Engineer: The target is 5-carboxymethyl-2-hydroxymuconate Delta-isomerase from Alphaproteobacteria: MAHAIVEYSENIENIINLQDLIDKIHQCCLETGVFPAQGMRTRGVKRELFRVGNVNEEAFFVHIQIKMGPGRKENEKQRAMEEIFSVLELETENLRKKAPVALSIEVNELPEKLRINNNNLRDFNSIS

The starting minibinder is: HVDREYLKSLVRQLNRTRDIGEASRLARAALRELRPYVERRKRRRGGNFSRREERIERRFERLQDAIEYMEEEGEDATDQIIYALTTIIKLL

Predicted structure:
């Protein structure tokens, strides 16, 4: 199993289509080859209460937390992280030209044994 | 020349299997079918490669990486394999 949690300041939803951002991040995660396609869960988390840096202008943030199973080499995790972050940079490019924006990403490994995953998505994955 | 229907049949078998050994064999069969196409592209040079062909080559690399990961670490990478292979089939 793997999770991508896209945490964002509420004020960004009037500027960026967040479902579209989620879809693009999810697609990128699958394209990295690091994450199980049917085990990948990508979601947005809105933050209504936030503060970003020390600026006088309205500021925005997006933070991505990747939770993945153990066993990947560091260079593969690094590559995947960079590819996903590049999507976030691209999708916020216009906003970043005109406003203060803080972007970040981190990768965390899930416990080897203290986790449960049960899904049936592969049973619904047909190809014609 | 690549047999798309054969590759699709391999994907269907991969979707059904829960055995890592079987998944590895199926994935390597797919790799063997695709390798001549990718190797022919590698021999070409200059600026006329299509984006489609570049995407296929990258997905082929991810397919190889997933197979090697599954075999070397004993970890199930069947979903990664299915995604890479399905993407290649769509681009062919």
């Amino acid at each position: 199993m793997a999770h991508a949690i896209v945490e964002y300041s509420e004020n960004i939803e009037n500027i960026i289509n967040l479902q579209d951002l989620i879809d693009k991040i999810h697609q990128c995660c699958l394209e990295t080859g690091v994450f199980p396609a049917q085990g990948m869960r990508t979601r947005g988390v809105k933050r209504e209460l936030f503060r970003v840096g020390n600026v006088n202008e309205e500021a925005f943030f997006v933070h991505i937390q990747i939770k993945m199973g153990p066993g990947r080499k560091e260079n593969e995790k690094q590559r995947a992280m960079e590819e996903i972050f590049s999507v976030l940079e691209l999708e916020t490019e216009n906003l970043r030209k005109k406003a203060p924006v803080a972007l970040s990403i981190e990768v965390n490994e899930l416990p080897e044994k203290l986790r449960i995953n049960n899904n049936n998505l592969r049973d619904f994955n047909s190809i014609s | 020349h690549v047999d798309r229907e054969y590759l699709k049949s391999l994907v269907r078998q991969l979707n059904r299997t829960r055995d890592i050994g079987e998944a590895s064999r199926l994935a390597r069969a797919a790799l063997r079918e695709l390798r001549p196409y990718v190797e022919r592209r590698k021999r070409r040079r200059g600026g006329n490669f299509s984006r489609r062909e570049e995407r296929i080559e990258r997905r082929f690399e991810r397919l190889q990486d997933a197979i090697e990961y599954m075999e070397e670490e004993g970890e199930d990478a069947t979903d990664q394999i299915i995604y890479a292979l399905t993407t290649i089939i769509k681009l062919l």

Analyst: All structures and binding changes here are computational predictions, not observations.

Engineer: I'm thinking about D79A for the binder. Worth it?

Analyst: Probably not; binding is predicted to fall sharply. In helix 4, D79 rests against target P36 and Q38 and forms a salt bridge with R122. The mutant has no reliable placement, plausibly because alanine cannot pair with that arginine.

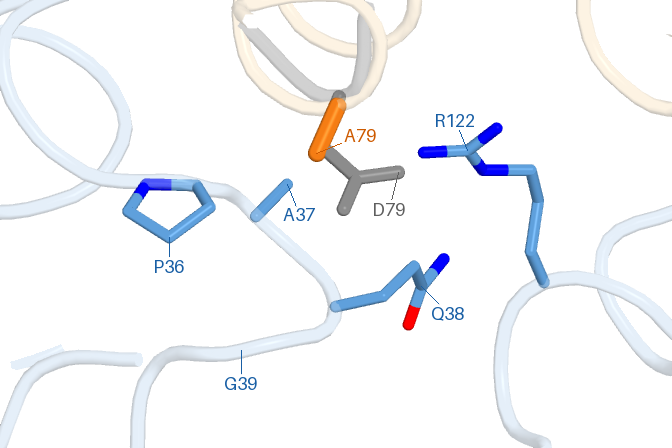
D79A overlaid on the parent's pose near target P36, Q38 and R122, with the old side chain gray, the new one orange and target residues blue. These views use one predicted model apiece and draw its polar contacts as dashes; the description keeps to bonds found in a majority of the models.

Engineer: Tell me plainly whether D65Y with D79L helps or harms.

Analyst: It harms predicted binding badly, leaving no dependable pose. D65, in helix 3, has no steady target contact to lose. Leucine at 79 offers more nonpolar surface than alanine but still no charge for target R122. That may explain the loss, though the tyrosine could contribute.

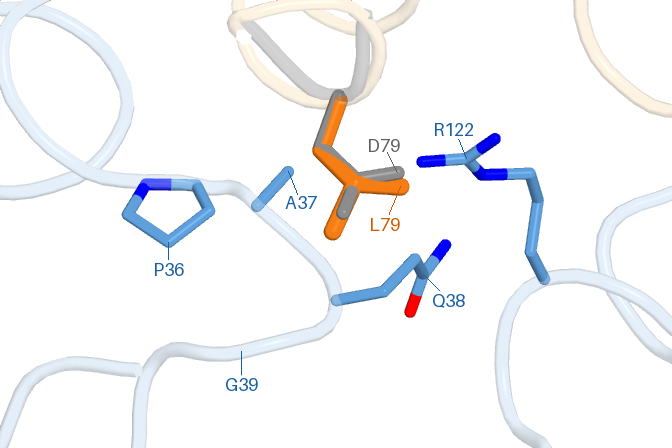
D79L overlaid on the parent's pose near target P36, Q38 and R122.

Engineer: What happens to affinity when E72D is introduced?

Analyst: Predicted affinity falls steeply, and the binder's placement becomes uncertain. E72, in helix 3, only grazes target K73, and aspartate keeps its charge. The contacts don't explain so large an effect.

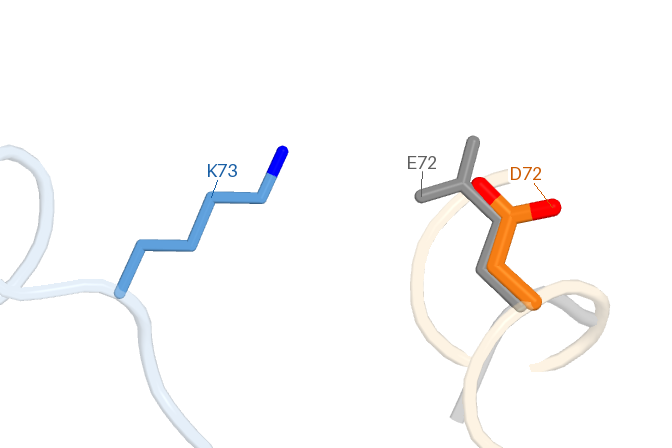
E72D overlaid on the parent's pose near target K73.

Engineer: Is E73D deleterious to binding?

Analyst: Yes, it is predicted to be deleterious. E73, also in helix 3, just brushes target G71. With the shorter acid there is no settled pose, for reasons that faint contact doesn't reveal.

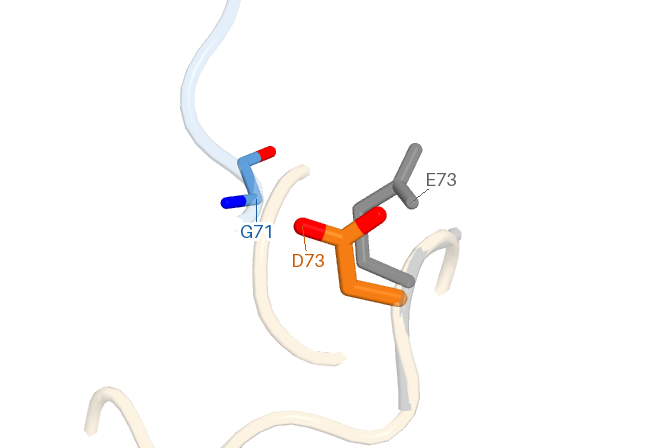
E73D overlaid on the parent's pose near target G71.

Engineer: Does the mutant with R62Q and T78E gain or lose affinity against the parent?

Analyst: It loses predicted affinity, and its pose is unclear. R62, in helix 3, hydrogen-bonds to the target's T32 backbone and pairs with E83, though it lies near the positive R79. T78, in helix 4, leans on target R122. Glutamine cannot keep the salt bridge, and glutamate adds length and charge at 78; either could be responsible.

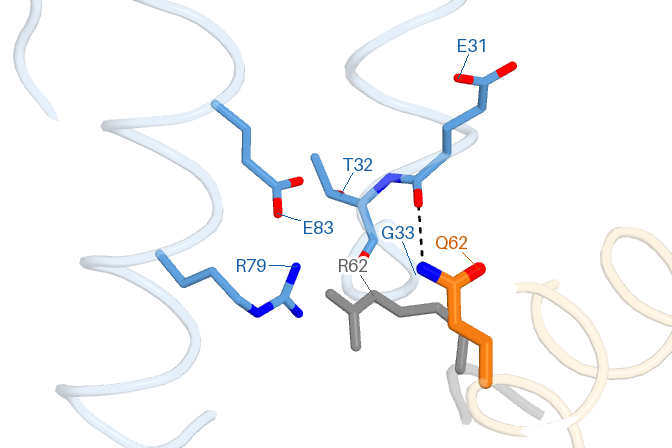
R62Q near target T32, R79 and E83.

Engineer: Is R18D with T86V worth it?

Analyst: Probably not; a large drop in binding is predicted, with no trustworthy pose. Loop residue R18 forms a salt bridge with target D123 while sitting near R122. Aspartate might suit that arginine but would repel D123. T86, in helix 4, hardly reaches target I127, so I suspect the charge reversal, though it isn't isolated.

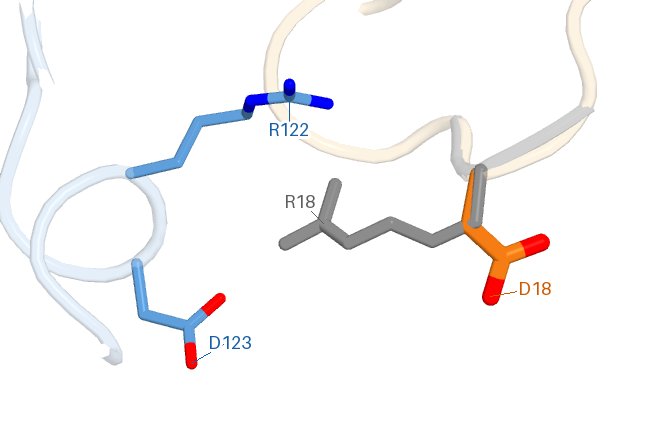
R18D overlaid on the parent's pose near target R122 and D123.

Engineer: Does V11W with Y83K help or harm?

Analyst: It greatly harms modelled binding. V11, in helix 1, makes a nonpolar contact with target I127. Y83, in helix 4, lies against target L30, E31 and A37 and hydrogen-bonds to Q27. Tryptophan may crowd its site and lysine lacks the ring, but the mutant has no clear pose and the effects can't be separated.

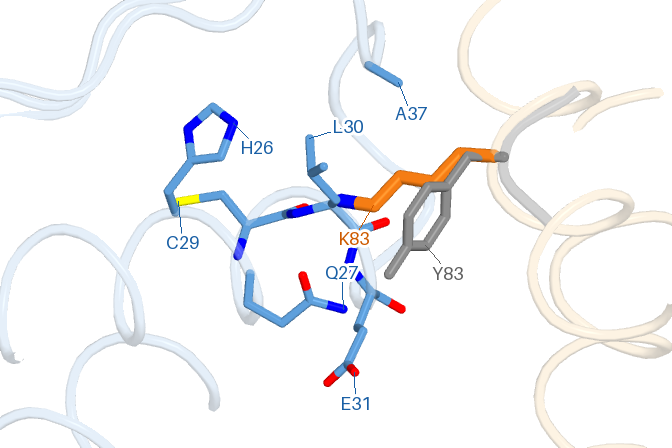
Y83K overlaid on the parent's pose near target Q27, L30, E31 and A37.

Engineer: What happens to affinity with D79H?

Analyst: Computed affinity falls sharply, again without a reliable pose. Histidine is polar but, like alanine and leucine, offers target R122 no negative charge. I infer that this spot beside target P36 and Q38 favors a small acid.

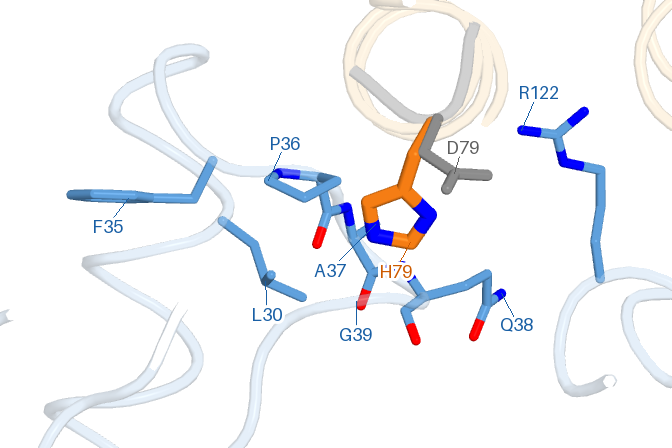
D79H overlaid on the parent's pose near target P36, Q38 and R122.

Engineer: Is E57L with D65E deleterious?

Analyst: No; it is predicted to be strongly advantageous, and this mutant becomes the parent. Both sit in helix 3. Position 57 has no steady target contact before or after. Unlike D65, the longer E65 forms a salt bridge with target R79 and touches E76 despite their like charges. Its reach may help, as may leucine's preference for helices, but neither change is isolated.

Elsewhere, binder N15 and Y69 gain hydrogen bonds to the target backbone at R122 and P70, respectively. Binder R62 trades its bonds to target T32 and E83 for contact with G33, and binder K8 leaves target I127.

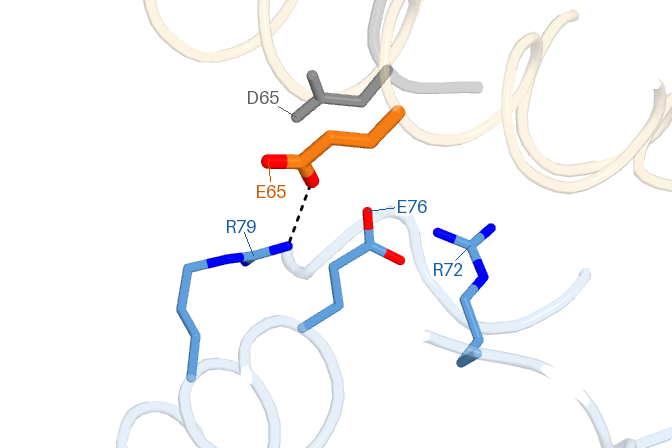
D65E near target R72, E76 and R79.

Engineer: Explain whether E75Q gains or loses affinity against this parent.

Analyst: It gains predicted affinity and is carried forward into the parent. This loop residue exchanges a salt bridge with target R115 for a hydrogen bond. Target E112 is nearby, so a neutral amide may hold the arginine while avoiding repulsion from that acid.

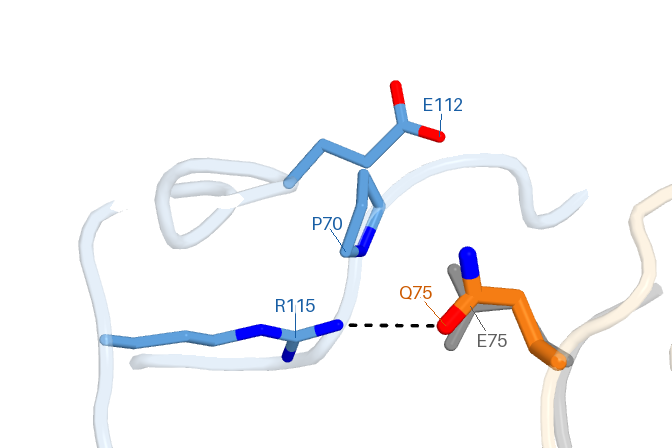
E75Q near target P70, E112 and R115.

Engineer: How about Y69I? Worth it?

Analyst: Probably not; binding is predicted to fall a long way. Y69, in helix 3, lies along target G71 and R72 and hydrogen-bonds to the P70 backbone. Isoleucine, lacking the ring and hydroxyl, keeps only R72. Binder E65, E73 and Q75 also lose interactions with target E76, G71 and R115, respectively.

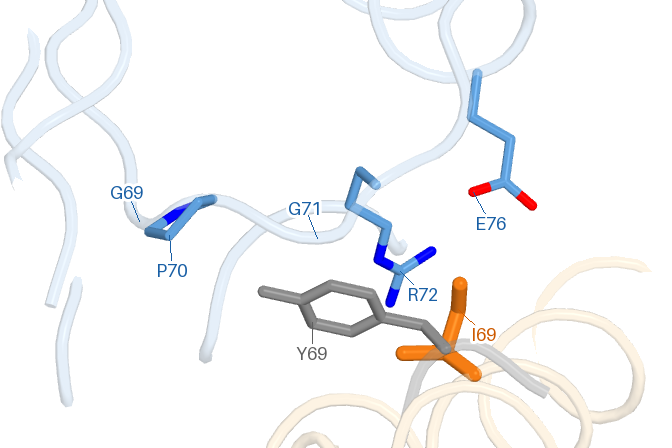
Y69I near target P70, G71 and R72.

Engineer: Plainly, does Y83N help or harm?

Analyst: It severely harms predicted binding and leaves the pose in doubt. Asparagine can form hydrogen bonds, but is probably too short to reach target Q27 while covering L30, E31 and A37. Here the tyrosine's importance shows in a single change.

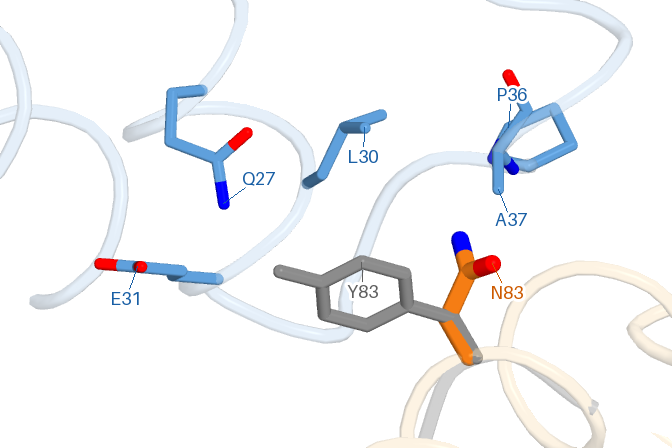
Y83N overlaid on the parent's pose near target Q27, L30, E31 and A37.

Engineer: What happens to affinity when R18D and D79R come together?

Analyst: Expected affinity falls steeply, with no dependable placement. The swap preserves the binder's net charge, but in the parent's pose it would put an acid by target D123 and an arginine by target R122. Both salt bridges likely turn into repulsions.

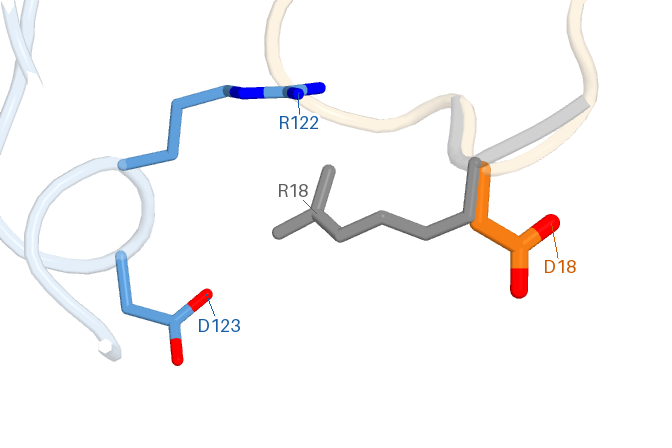
R18D overlaid on the parent's pose near target R122 and D123.

Engineer: Is D76V deleterious?

Analyst: Yes, strongly so in the prediction, and no clear pose emerges. Loop residue D76 only skims target R122, which hardly accounts for this. Perhaps aspartate supports the loop's shape or supplies useful charge near the arginine.

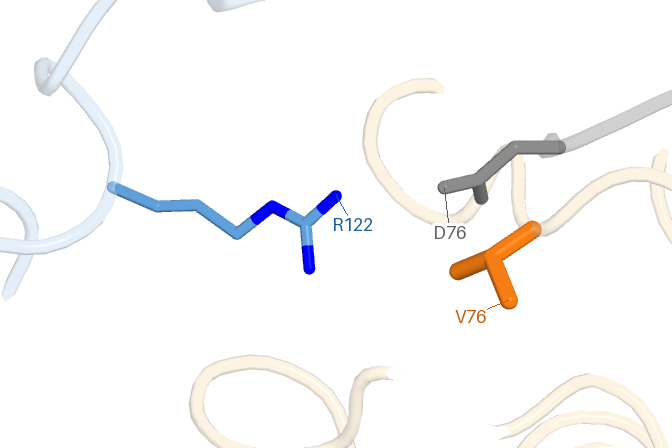
D76V overlaid on the parent's pose near target R122.

Engineer: Does Y69S gain or lose affinity against the parent?

Analyst: It loses predicted affinity. Serine still touches target R72 but gives up P70 and G71. Binder Q75 switches its hydrogen bond from target R115 to R72, binder K8 replaces R12 against target I127, and binder E68 nears the like-charged target E76. The loss is milder than with isoleucine, suggesting that nonpolar bulk alone doesn't serve here.

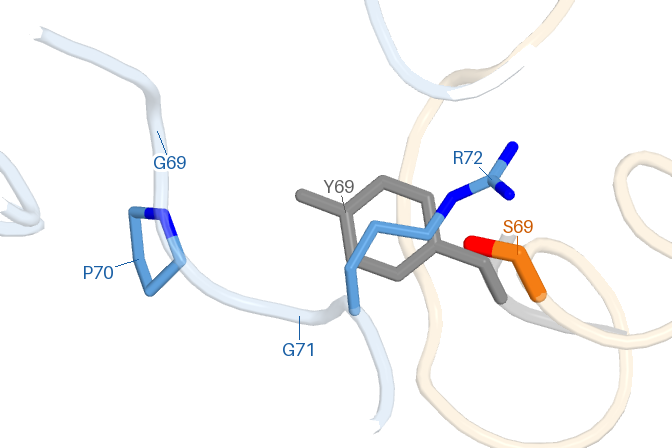
Y69S near target P70, G71 and R72.

Engineer: Would D76Y with Y83D be worth it?

Analyst: Probably not; much weaker binding is predicted, with an unresolved pose. Aspartate at 83 removes the ring from target L30 and would bring negative charge near E31, while 76 loses its acid near target R122. Other changes at each position fare badly alone, so both may contribute.

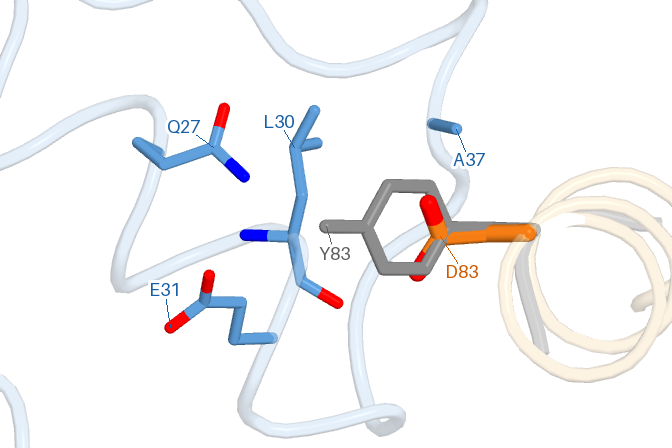
Y83D overlaid on the parent's pose near target Q27, L30, E31 and A37.

Engineer: Tell me whether E73T helps or harms.

Analyst: Neither, really; predicted binding is about the same, and the parent stays. Its E73 rests against target G71, which threonine scarcely reaches. Neither charge nor length seems essential, leaving the loss with aspartate in the earlier parent unexplained.

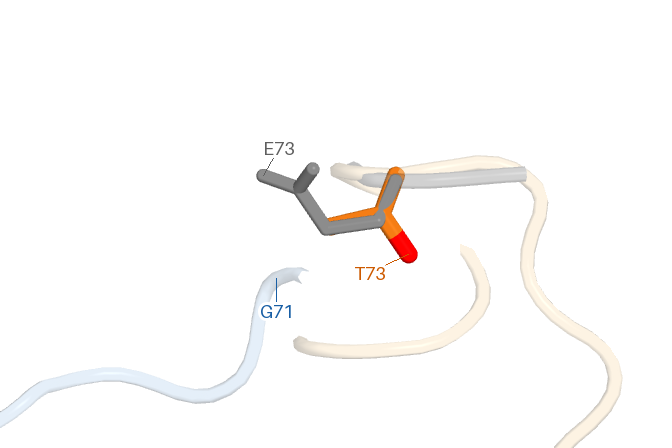
E73T near target G71.

Engineer: What happens to affinity with R62Q and Q75E?

Analyst: Predicted affinity falls. Q62 keeps target G33, leaves R79 and hydrogen-bonds to the E31 and T32 backbones. E75 touches target P70 and regains its R115 salt bridge. Binder L14 and R58 gain bonds to target R122 and E83, respectively, while binder N15 loses its bond to the target's N125 backbone. Undoing the favorable E75Q may explain the decline, though R62Q could share in it.

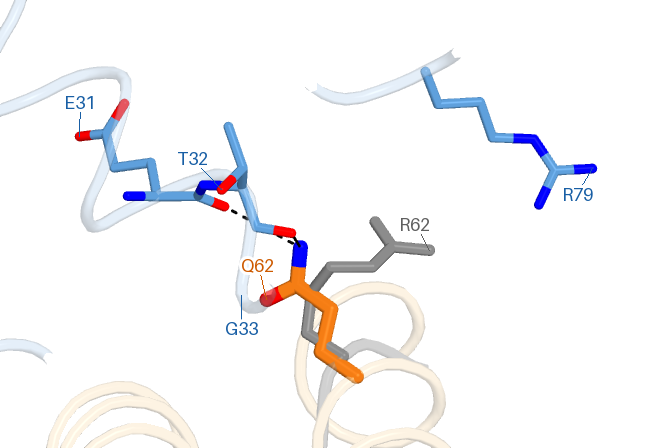
R62Q near target E31, T32, G33 and R79.

Engineer: Which design ranks best overall?

Analyst: The one carrying E57L, D65E and E75Q, predicted to bind far better than the start, with a confidently modelled interface: HVDREYLKSLVRQLNRTRDIGEASRLARAALRELRPYVERRKRRRGGNFSRREERILRRFERLQEAIEYMEEEGQDATDQIIYALTTIIKLL

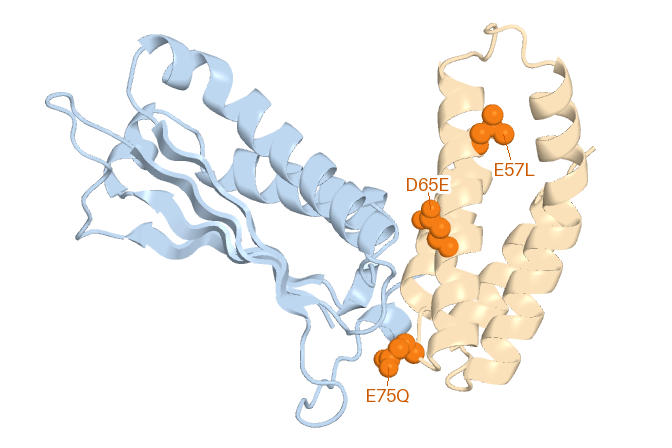
The final complex, with the target pale blue, the binder pale orange and the side chains from E57L, D65E and E75Q as orange spheres.

Engineer: What does this target want from a binder?

Analyst: The predictions favor tyrosine at binder 83, covering target L30, E31 and A37 and bonding to Q27, and tyrosine at 69, along the target's P70 to R72 loop. They favor matched charges: binder D79 for target R122 and, less cleanly shown, binder R18 for target D123. Glutamate at 65, facing target R79, is favored together with leucine at 57, and neutral glutamine at 75 suits target R115.

They argue against replacing either tyrosine, removing the acid at 79 or swapping the charges at 18 and 79. They also favor keeping binder E72 and D76 despite their faint contacts, and avoiding aspartate at 73, where threonine is tolerated.